# Tuning an antibody against a FeoA-like domain

The target, a ferrous iron transporter FeoA-like domain-containing protein from Bacteroidota: MATVIDLEHGQKGIIREFTGITLPIKLLELGCLPGNILELIQVAPFKDPIYINVNGSHIAIRRSLARQIELDIIEDSMGV

The starting antibody Fv: VH: QITLKESGPTLVKPTQTLTLTCTFSGFTLTKPLLLLSWIRQPPGKALEWLASINYNDQKVYNPSLKSRLTVTKDTSKNQVVLTMTNMDPVDTATYYCARFDGGGFDYWGQGTLVTVSS VL: DIQMTQSPSSLSTSVGDRVTITCRASQDIYDNLAWYQQKPGKAPKLLIYDATRLESGVASRFSGSGSGTDFTFTISSLQPEDVATYFCQQSYSNSPTFGQGTKLEIK

Backbone model:
Amino acid sequence: MATVIDLEHGQKGIIREFTGITLPIKLLELGCLPGNILELIQVAPFKDPIYINVNGSHIAIRRSLARQIELDIIEDSMGV
Amino acid sequence: QITLKESGPTLVKPTQTLTLTCTFSGFTLTKPLLLLSWIRQPPGKALEWLASINYNDQKVYNPSLKSRLTVTKDTSKNQVVLTMTNMDPVDTATYYCARFDGGGFDYWGQGTLVTVSS
Amino acid sequence: DIQMTQSPSSLSTSVGDRVTITCRASQDIYDNLAWYQQKPGKAPKLLIYDATRLESGVASRFSGSGSGTDFTFTISSLQPEDVATYFCQQSYSNSPTFGQGTKLEIK
């Protein structure tokens, strides 16, 4: 199953139902919920935390947590 | 099947420049958190990370060696190249190409021993 | 530069014994720690990532724990094939570093 760390540059993903994971309440309040669209904002090699955009909210998360957030990758990186 | 393989000279004289090529297959450098990396290990000693490169040509170098290192890639050939200048006998080591997947170095080449001696 | 200090440097124990290896980071690295196994003449093999998560295909007798600066690697019941050197590695900074290694032998 693809996760946040599998996003390619310019890709977005739809957050899947959480199975076996509990997100911090603050992230849920900021919109990290199933069905919402997530994208990577900024990536540097080895850098932790990473930054994501969910519904216009810029959120910093640990790479380990990002690896647990499953996504349905949106197919539009082909420049349609 | 993901594979990585190091190629280059096995014997280098002091002061010469070492050039090593990593040829990889079974994946592409398209994910921002995926890094192709060079790591060395002197005989009987700890691993030492040297350099990494990602899809967007972002490069990071071991700060203690940065002035001697260059990493480049050729994505059309699935290759990453390390250049290390002014080699010295203390640089004698096995040099590995390895892939970092965001959590650890999950795939490694077999390594190539580079000996630096007169 | 983040230093990783492993303890012990070597360990000799019996098949079936519980093995514990520790790794200390010189600063908080959260859970950005991996554990590797390396056999003579071979490349390292990733066992544990994110401090506690088992890599796919790795035996369940291997485990990791800890966060912050203090981390532990455990083999619940040592097997003959576990003779190797074990390394920790941090990836919190832009300059990943490895522990010096722990050489594990069977007496």
């Amino acid at each position: 199953m693809a996760t946040v760390i599998d996003l390619e540059h310019g890709q977005k993903g739809i957050i899947r139902e959480f199975t076996g994971i509990t997100l911090p309440i603050k992230l849920l309040e900021l919109g990290c919920l199933p069905g919402n669209i997530l994208e990577l904002i900024q990536v540097a090699p080895f850098k932790d935390p990473i930054y994501i955009n969910v519904n216009g909210s810029h959120i910093a998360i640990r790479r380990s947590l990002a690896r647990q957030i499953e996504l349905d990758i949106i197919e539009d990186s082909m420049g349609v | 099947q993901i594979t990585l393989k190091e190629s280059g000279p096995t014997l280098v004289k002091p002061t010469q420049t070492l050039t090593l090529t990593c040829t990889f297959s079974g994946f592409t450098l398209t994910k921002p958190l995926l890094l192709l990396s060079w790591i060395r290990q002197p005989p009987g000693k700890a691993l030492e990370w040297l350099a990494s490169i990602n899809y967007n040509d972002q490069k990071v170098y071991n700060p203690s060696l940065k002035s001697r290192l260059t990493v480049t890639k050729d994505t059309s050939k699935n290759q990453v190249v390390l250049t290390m200048t002014n080699m010295d006998p203390v640089d004698t080591a096995t040099y590995y190409c390895a892939r970092f997947d965001g959590g650890g170095f999950d795939y490694w080449g077999q390594g190539t021993l580079v000996t630096v001696s007169s | 530069d983040i230093q990783m200090t492993q303890s012990p440097s070597s360990l000799s124990t019996s098949v079936g014994d519980r093995v514990t290896i520790t790794c200390r980071a010189s600063q908080d690295i959260y859970d950005n720690l991996a554990w590797y196994q390396q056999k003579p003449g071979k490349a390292p093999k990733l066992l544990i990532y994110d401090a506690t998560r088992l890599e796919s295909g790795v035996a369940s007798r291997f485990s990791g724990s800890g966060s912050g600066t203090d981390f532990t690697f455990t083999i619940s019941s040592l097997q003959p094939e576990d003779v190797a050197t074990y390394f920790c590695q941090q990836s919190y900074s832009n300059s990943p570093t490895f522990g010096q290694g722990t050489k594990l032998e069977i007496k």

Every structure and binding outcome here is a computational prediction, not a measurement. Numbering is sequential along each chain, and antibody residues are marked heavy or light.

At the center of the site, target Phe46 nestles among heavy Leu35, Trp49, Ser52, Val60, Phe100 and Phe105 and light Pro96. On one side, heavy CDR-H1 and CDR-H2 meet target Asp6, Glu8 and His9 and a nonpolar patch that includes Ile5, Val43 and Ile50. On the other, CDR-H3 and the light chain face target Asp48 and a basic stretch bearing Arg62, Arg63 and Arg67.

Each design is built on and compared with the template, the best design so far.

## 1. Reworking CDR-H1 and CDR-H3

Heavy K31L/L33F/F100R/F105W is predicted to be very harmful. In the template, heavy Lys31 forms a salt bridge with target Asp6, heavy Leu33 covers the nonpolar patch, and both phenylalanines touch target Phe46. The variant has no reliable pose, but losing an ion pair and putting charge in an aromatic pocket are plausible costs.

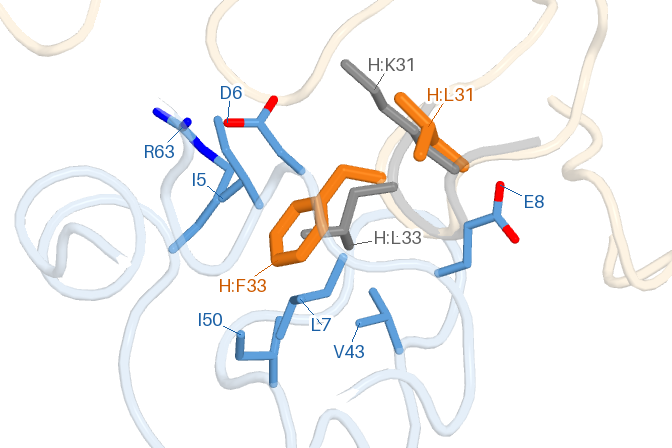
Heavy L33F and K31L near target Ile5, Asp6, Val43 and Ile50, with old side chains gray, new ones orange and target residues blue. In every panel, a dashed line is a polar contact in that particular model; some don't hold up in repeat predictions, and the text doesn't count them.

## 2. Replacing light-chain tyrosines

With heavy K31N/F100W and light Y30D/Y49D, the modelled interaction gets weaker. The swaps remove the lysine paired with target Asp6 and the tyrosines lying against target Arg62 and Arg67, and enlarge a ring beside target Phe46. Aspartates might seem to suit the arginines, but the pose is too uncertain to show any pairing.

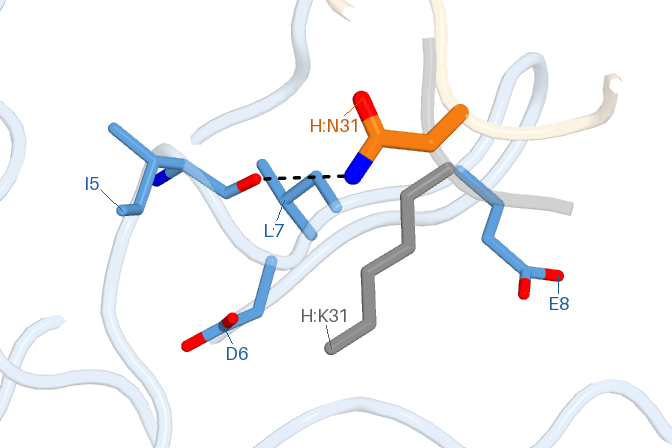
Heavy K31N beside target Asp6 and Glu8.

## 3. Valine in CDR-H2

Heavy Y55V is predicted to be harmless, with no clear gain. The tyrosine touches and hydrogen-bonds to target His9, whereas valine makes no lasting contact. Heavy Asn56 picks up a hydrogen bond to that histidine, which may compensate. The starting antibody remains the template.

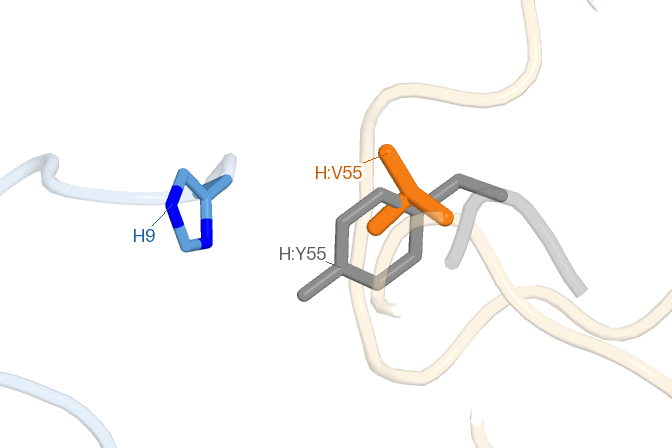
Heavy Y55V beside target His9.

## 4. Acids in CDR-H1 and CDR-H2

The calculation strongly disfavors heavy P32E/L35I/S52D. Heavy Pro32 ordinarily rests on target Glu8, Leu40 and Val43, while the other positions flank target Phe46. No dependable pose emerges. The glutamate may repel target Glu8, and the aspartate may be costly to bury against a ring.

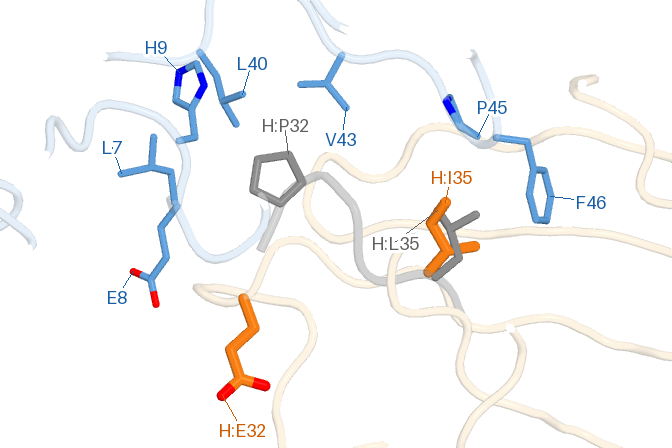
Heavy P32E/L35I, laid onto the template's pose, near target Glu8, Leu40, Pro45 and Phe46.

## 5. Glycine, tyrosines and a glutamate

Heavy P32G/F100Y/F105Y with light S93E is predicted to diminish binding sharply. Glycine removes the proline's packing surface and may loosen its loop, while the tyrosines bring hydroxyls to the pocket around target Phe46, which light Ser93 only grazes. Without a trustworthy pose, these remain possible causes.

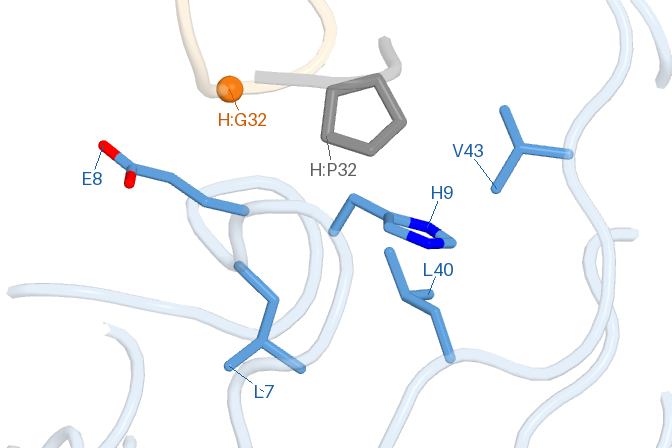
Heavy P32G, overlaid on the template's pose, near target Glu8, Leu40 and Val43.

## 6. Valine in CDR-H3

Heavy G103V is predicted to boost binding. Glycine hardly reaches target Arg67, but valine lies against both Ser64 and Arg67 of the target. Heavy Asp101 also gains contact with that arginine, and heavy Leu33 reaches target Val4 and Leu40, although heavy Tyr55 loses its hydrogen bond. Valine probably fills unused space along the target helix. This design becomes the template.

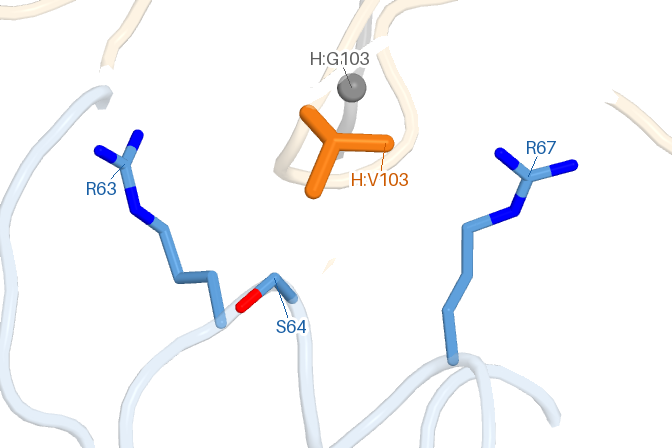
Heavy G103V beside target Arg63, Ser64 and Arg67.

## 7. Resizing the pocket walls

Heavy T30K/L35V/F100W is predicted to destabilize the complex. At heavy position 30, a hydrogen bond to target Glu8 gives way to packing on it and a backbone hydrogen bond with target His9. Heavy Val35 and Trp100 still touch target Phe46, while heavy Asp101 slips off target Arg67. These contacts do not clearly explain the decline.

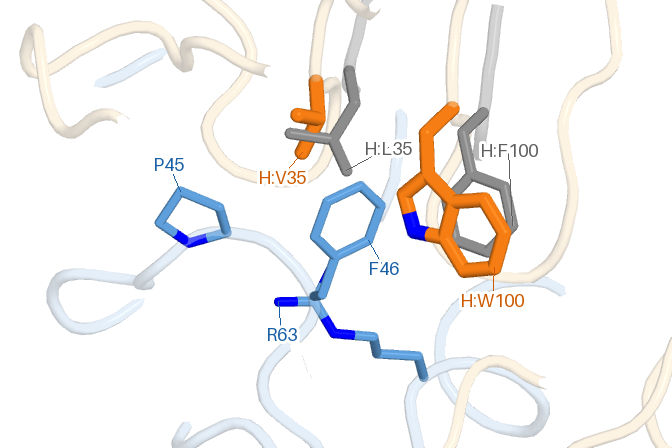
Heavy L35V/F100W around target Pro45, Phe46 and Arg63.

## 8. Around target Pro45 and His9

The modelled interaction gets much weaker with heavy L35F/N54D/Y55N. In the template, heavy Leu35 meets target Pro45 and Phe46, heavy Asn54 skims that proline, and heavy Tyr55 leans on target His9. Phenylalanine may crowd the pocket, but the variant cannot be placed reliably and no swap is isolated.

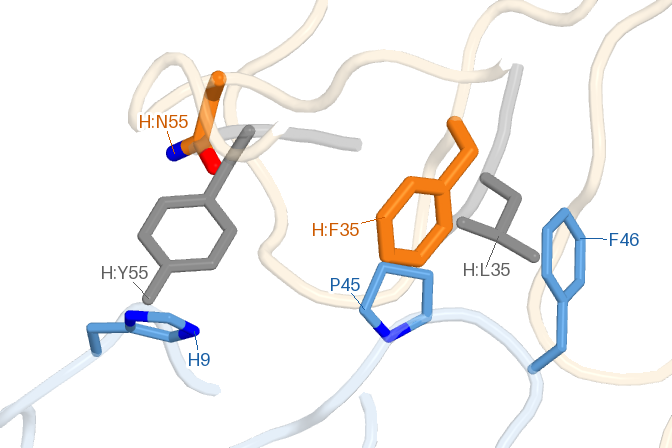
Heavy L35F/Y55N with target His9, Pro45 and Phe46.

## 9. Around target Arg63

Heavy L36M/G102A with light S91D is favored by the calculation. Heavy Gly102 and light Ser91 only brush target Arg63 in the template. Both replacements form backbone hydrogen bonds to it, and light Asp91 adds a salt bridge. Heavy Met36, like the leucine before it, has no steady target contact, and heavy Tyr55 regains its bond to target His9.

Satisfying the arginine's charge and hydrogen-bond donors is a likely explanation, though the credit belongs to the set. All three swaps enter the template.

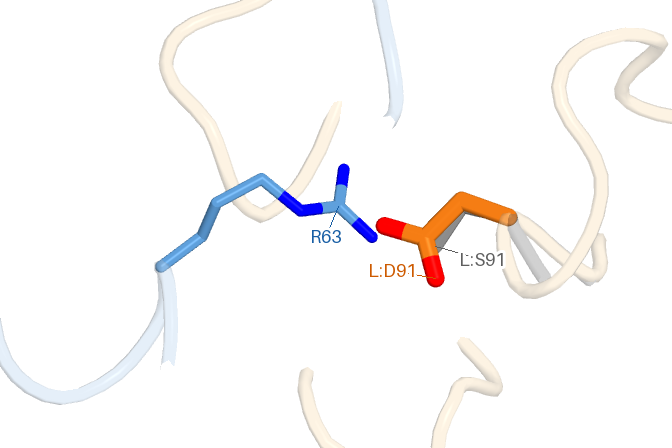
Light S91D beside target Arg63.

## 10. Changing CDR-H2 and CDR-L2

Heavy V60D with light D50I/R53S is predicted to be highly harmful. Heavy Val60 sits against target Pro45 and Phe46, light Asp50 hydrogen-bonds to target Ser64, and light Arg53 scarcely meets target Gln68. The new pose is uncertain, but the swaps put charge at a nonpolar contact and hydrocarbon at a polar one.

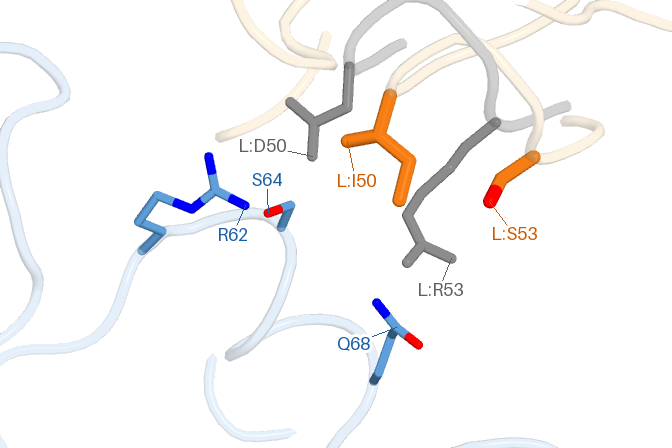
Light D50I/R53S near target Arg62, Ser64 and Gln68.

## 11. From charged to nonpolar

Heavy K31M/D101I with light D50L is predicted to destabilize the complex greatly. The template joins heavy Lys31 to target Asp6 and heavy Asp101 to target Arg67 by salt bridges, and light Asp50 to target Ser64 by a hydrogen bond. No convincing pose is found, perhaps because nonpolar side chains cannot replace these links.

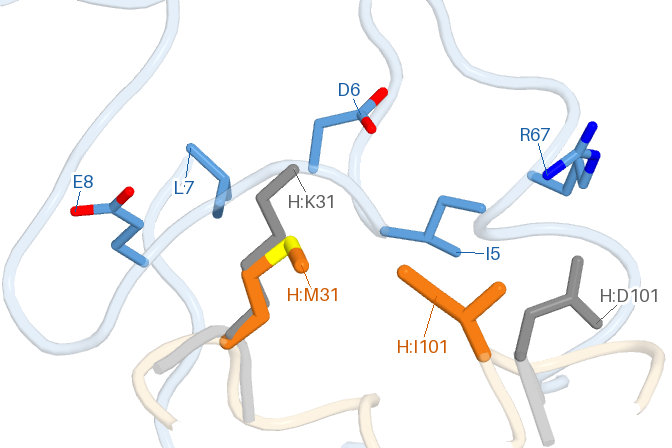
Heavy K31M/D101I with target Asp6, Glu8 and Arg67.

## 12. Tryptophan at heavy position 100

On its own, heavy F100W is predicted to diminish binding. Either ring contacts target Phe46. Elsewhere, light Tyr49 loses its packing against target Arg67, while light Asp50 gains a salt bridge to target Arg62. The larger ring may shift the fit, but the contacts leave the net loss unexplained.

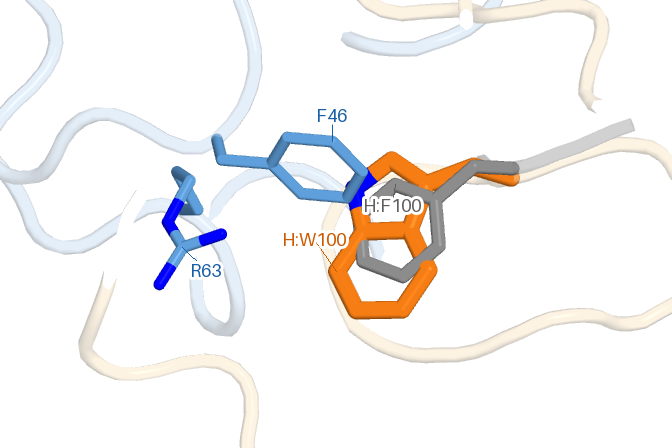
Heavy F100W beside target Phe46 and Arg63.

## 13. Redistributing charge

Heavy L35R/Q58S with light D31S/E55D is strongly disfavored by the calculation. Heavy Arg35 and Ser58 touch target Phe46 but give up target Pro45, and the new arginine lies close to target Arg63. Light Ser31 loses the salt bridge to target Arg62, whereas light Asp55 preserves the one to target Arg67. Repulsion and lost charge pairing may both contribute.

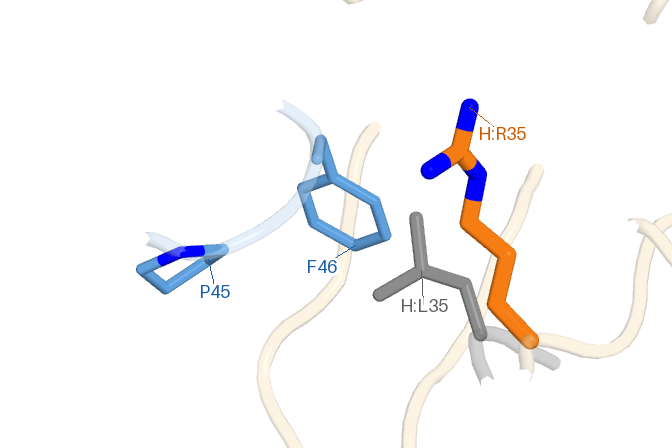
Heavy L35R near target Pro45 and Phe46.

## 14. A ring at the nonpolar patch

With heavy T30S/L33F and light R53S, the modelled interaction becomes far weaker. Heavy Ser30 keeps the hydrogen bond to target Glu8, and heavy Phe33 keeps leucine's partners while also reaching target Arg63. Light Ser53 loses only a marginal contact, and heavy Val103 leaves target Ser64. So large a drop is not evident from the contacts, although both designs containing heavy L33F fare badly.

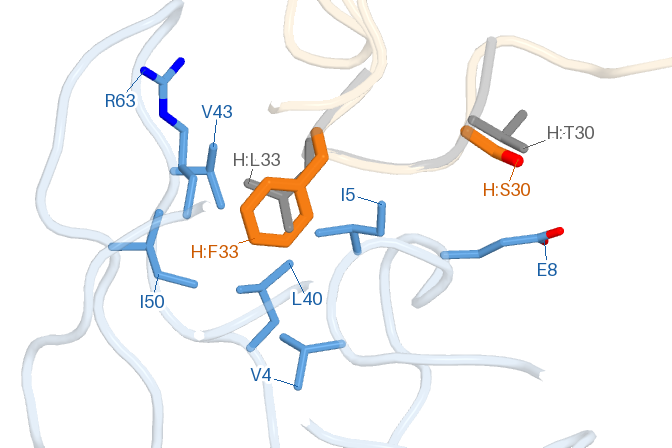
Heavy T30S/L33F near target Ile5, Glu8, Val43 and Ile50.

## 15. Tryptophan at heavy position 102

Heavy A102W is predicted to be severely harmful. Alanine bonds to target Arg63 through its backbone, and the tryptophan variant has no credible pose. Since glycine and alanine are both accommodated, the likely problem is lack of room.

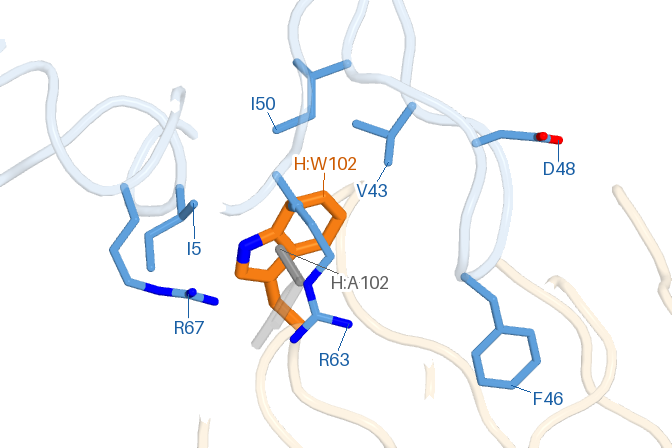
Heavy A102W among target Phe46, Asp48, Ile50 and Arg63.

## 16. Lysines in both chains

Heavy T30K/F100W with light Y30T/N32K is predicted to stabilize the complex. Light Asn32 only grazes target Asp48, but lysine packs against it and forms a salt bridge, despite the nearby target Arg62 and Arg63. Light Asp50 also pairs with target Arg62. Heavy Lys30 trades the hydrogen bond to target Glu8 for packing and a backbone bond with target His9. Heavy Trp100 stays on target Phe46, and light position 30 has no steady contact before or after.

The heavy swaps also appear in the disfavored design 7, and F100W alone is predicted to hurt, so the new pairing with target Asp48 is an attractive but unproven explanation. All four swaps join the template.

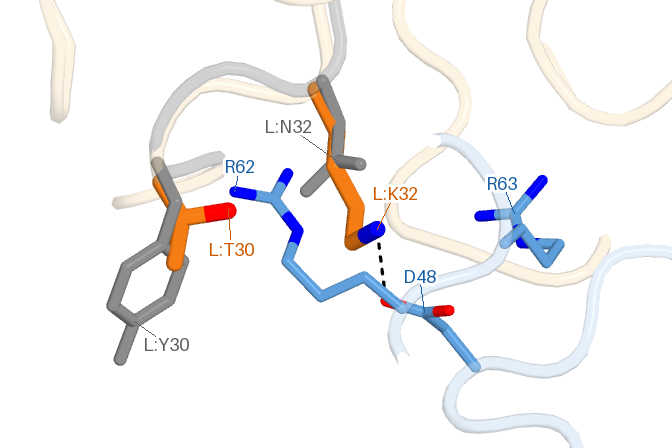
Light Y30T/N32K near target Asp48, Arg62 and Arg63.

## 17. Arginine in CDR-H2

Heavy Y55R is predicted to diminish binding greatly. Arginine keeps none of tyrosine's contact with target His9. Heavy Lys30 also loses its bond to that histidine, and heavy Leu33 withdraws from target Val4 and Leu40. Because valine is tolerated here in the starting antibody, the cause may be arginine's charge or length, or the changed template, more than the missing ring.

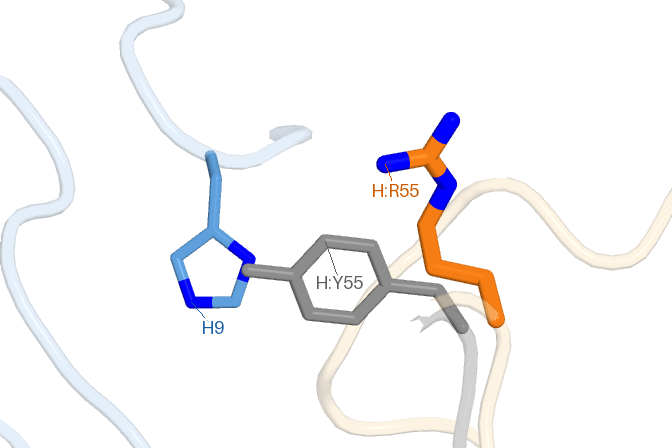
Heavy Y55R beside target His9.

## The resulting antibody

The best is design 16, which the calculation favors far above the start: VH: QITLKESGPTLVKPTQTLTLTCTFSGFTLKKPLLLMSWIRQPPGKALEWLASINYNDQKVYNPSLKSRLTVTKDTSKNQVVLTMTNMDPVDTATYYCARWDAVGFDYWGQGTLVTVSS VL: DIQMTQSPSSLSTSVGDRVTITCRASQDITDKLAWYQQKPGKAPKLLIYDATRLESGVASRFSGSGSGTDFTFTISSLQPEDVATYFCQQDYSNSPTFGQGTKLEIK

It carries heavy T30K/L36M/F100W/G102A/G103V and light Y30T/N32K/S91D.

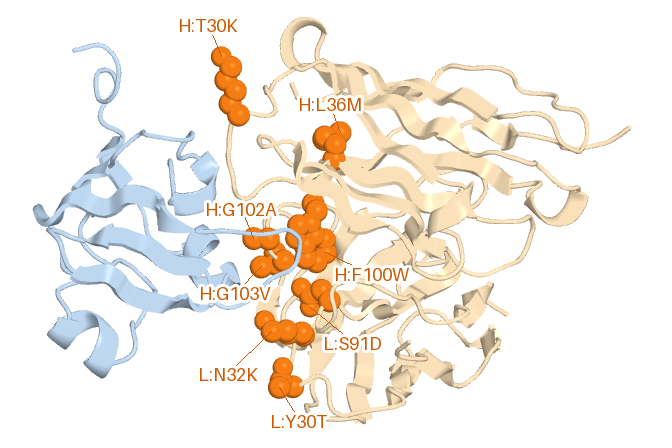
The final complex, with the target pale blue, the antibody pale orange and side chains changed from the start as orange spheres.

## What this target wants

The predictions favor an uncharged, largely hydrophobic pocket for target Pro45 and Phe46, built from heavy Leu35, Trp49, Val60 and Phe105, an aromatic at heavy 100, and light Pro96. Beside it, they favor heavy Pro32 and Leu33 on the nonpolar patch, heavy Lys31 opposite target Asp6, and a hydrogen-bond partner for target His9.

Along the basic stretch, the favored design offers carboxylates: light Asp31 and Asp50 for target Arg62, light Asp91 for target Arg63, and heavy Asp101 and light Glu55 for target Arg67. Light Lys32 answers target Asp48. A small residue suits heavy 102, and valine at heavy 103 is the only predicted gain traced to a single swap.

Single swaps argue against tryptophan at heavy 102, arginine at heavy 55, and heavy F100W by itself. Less directly, the combined swaps suggest avoiding charge in the pocket, phenylalanine at heavy 33, and removal of the side chains that pair with the target's charges.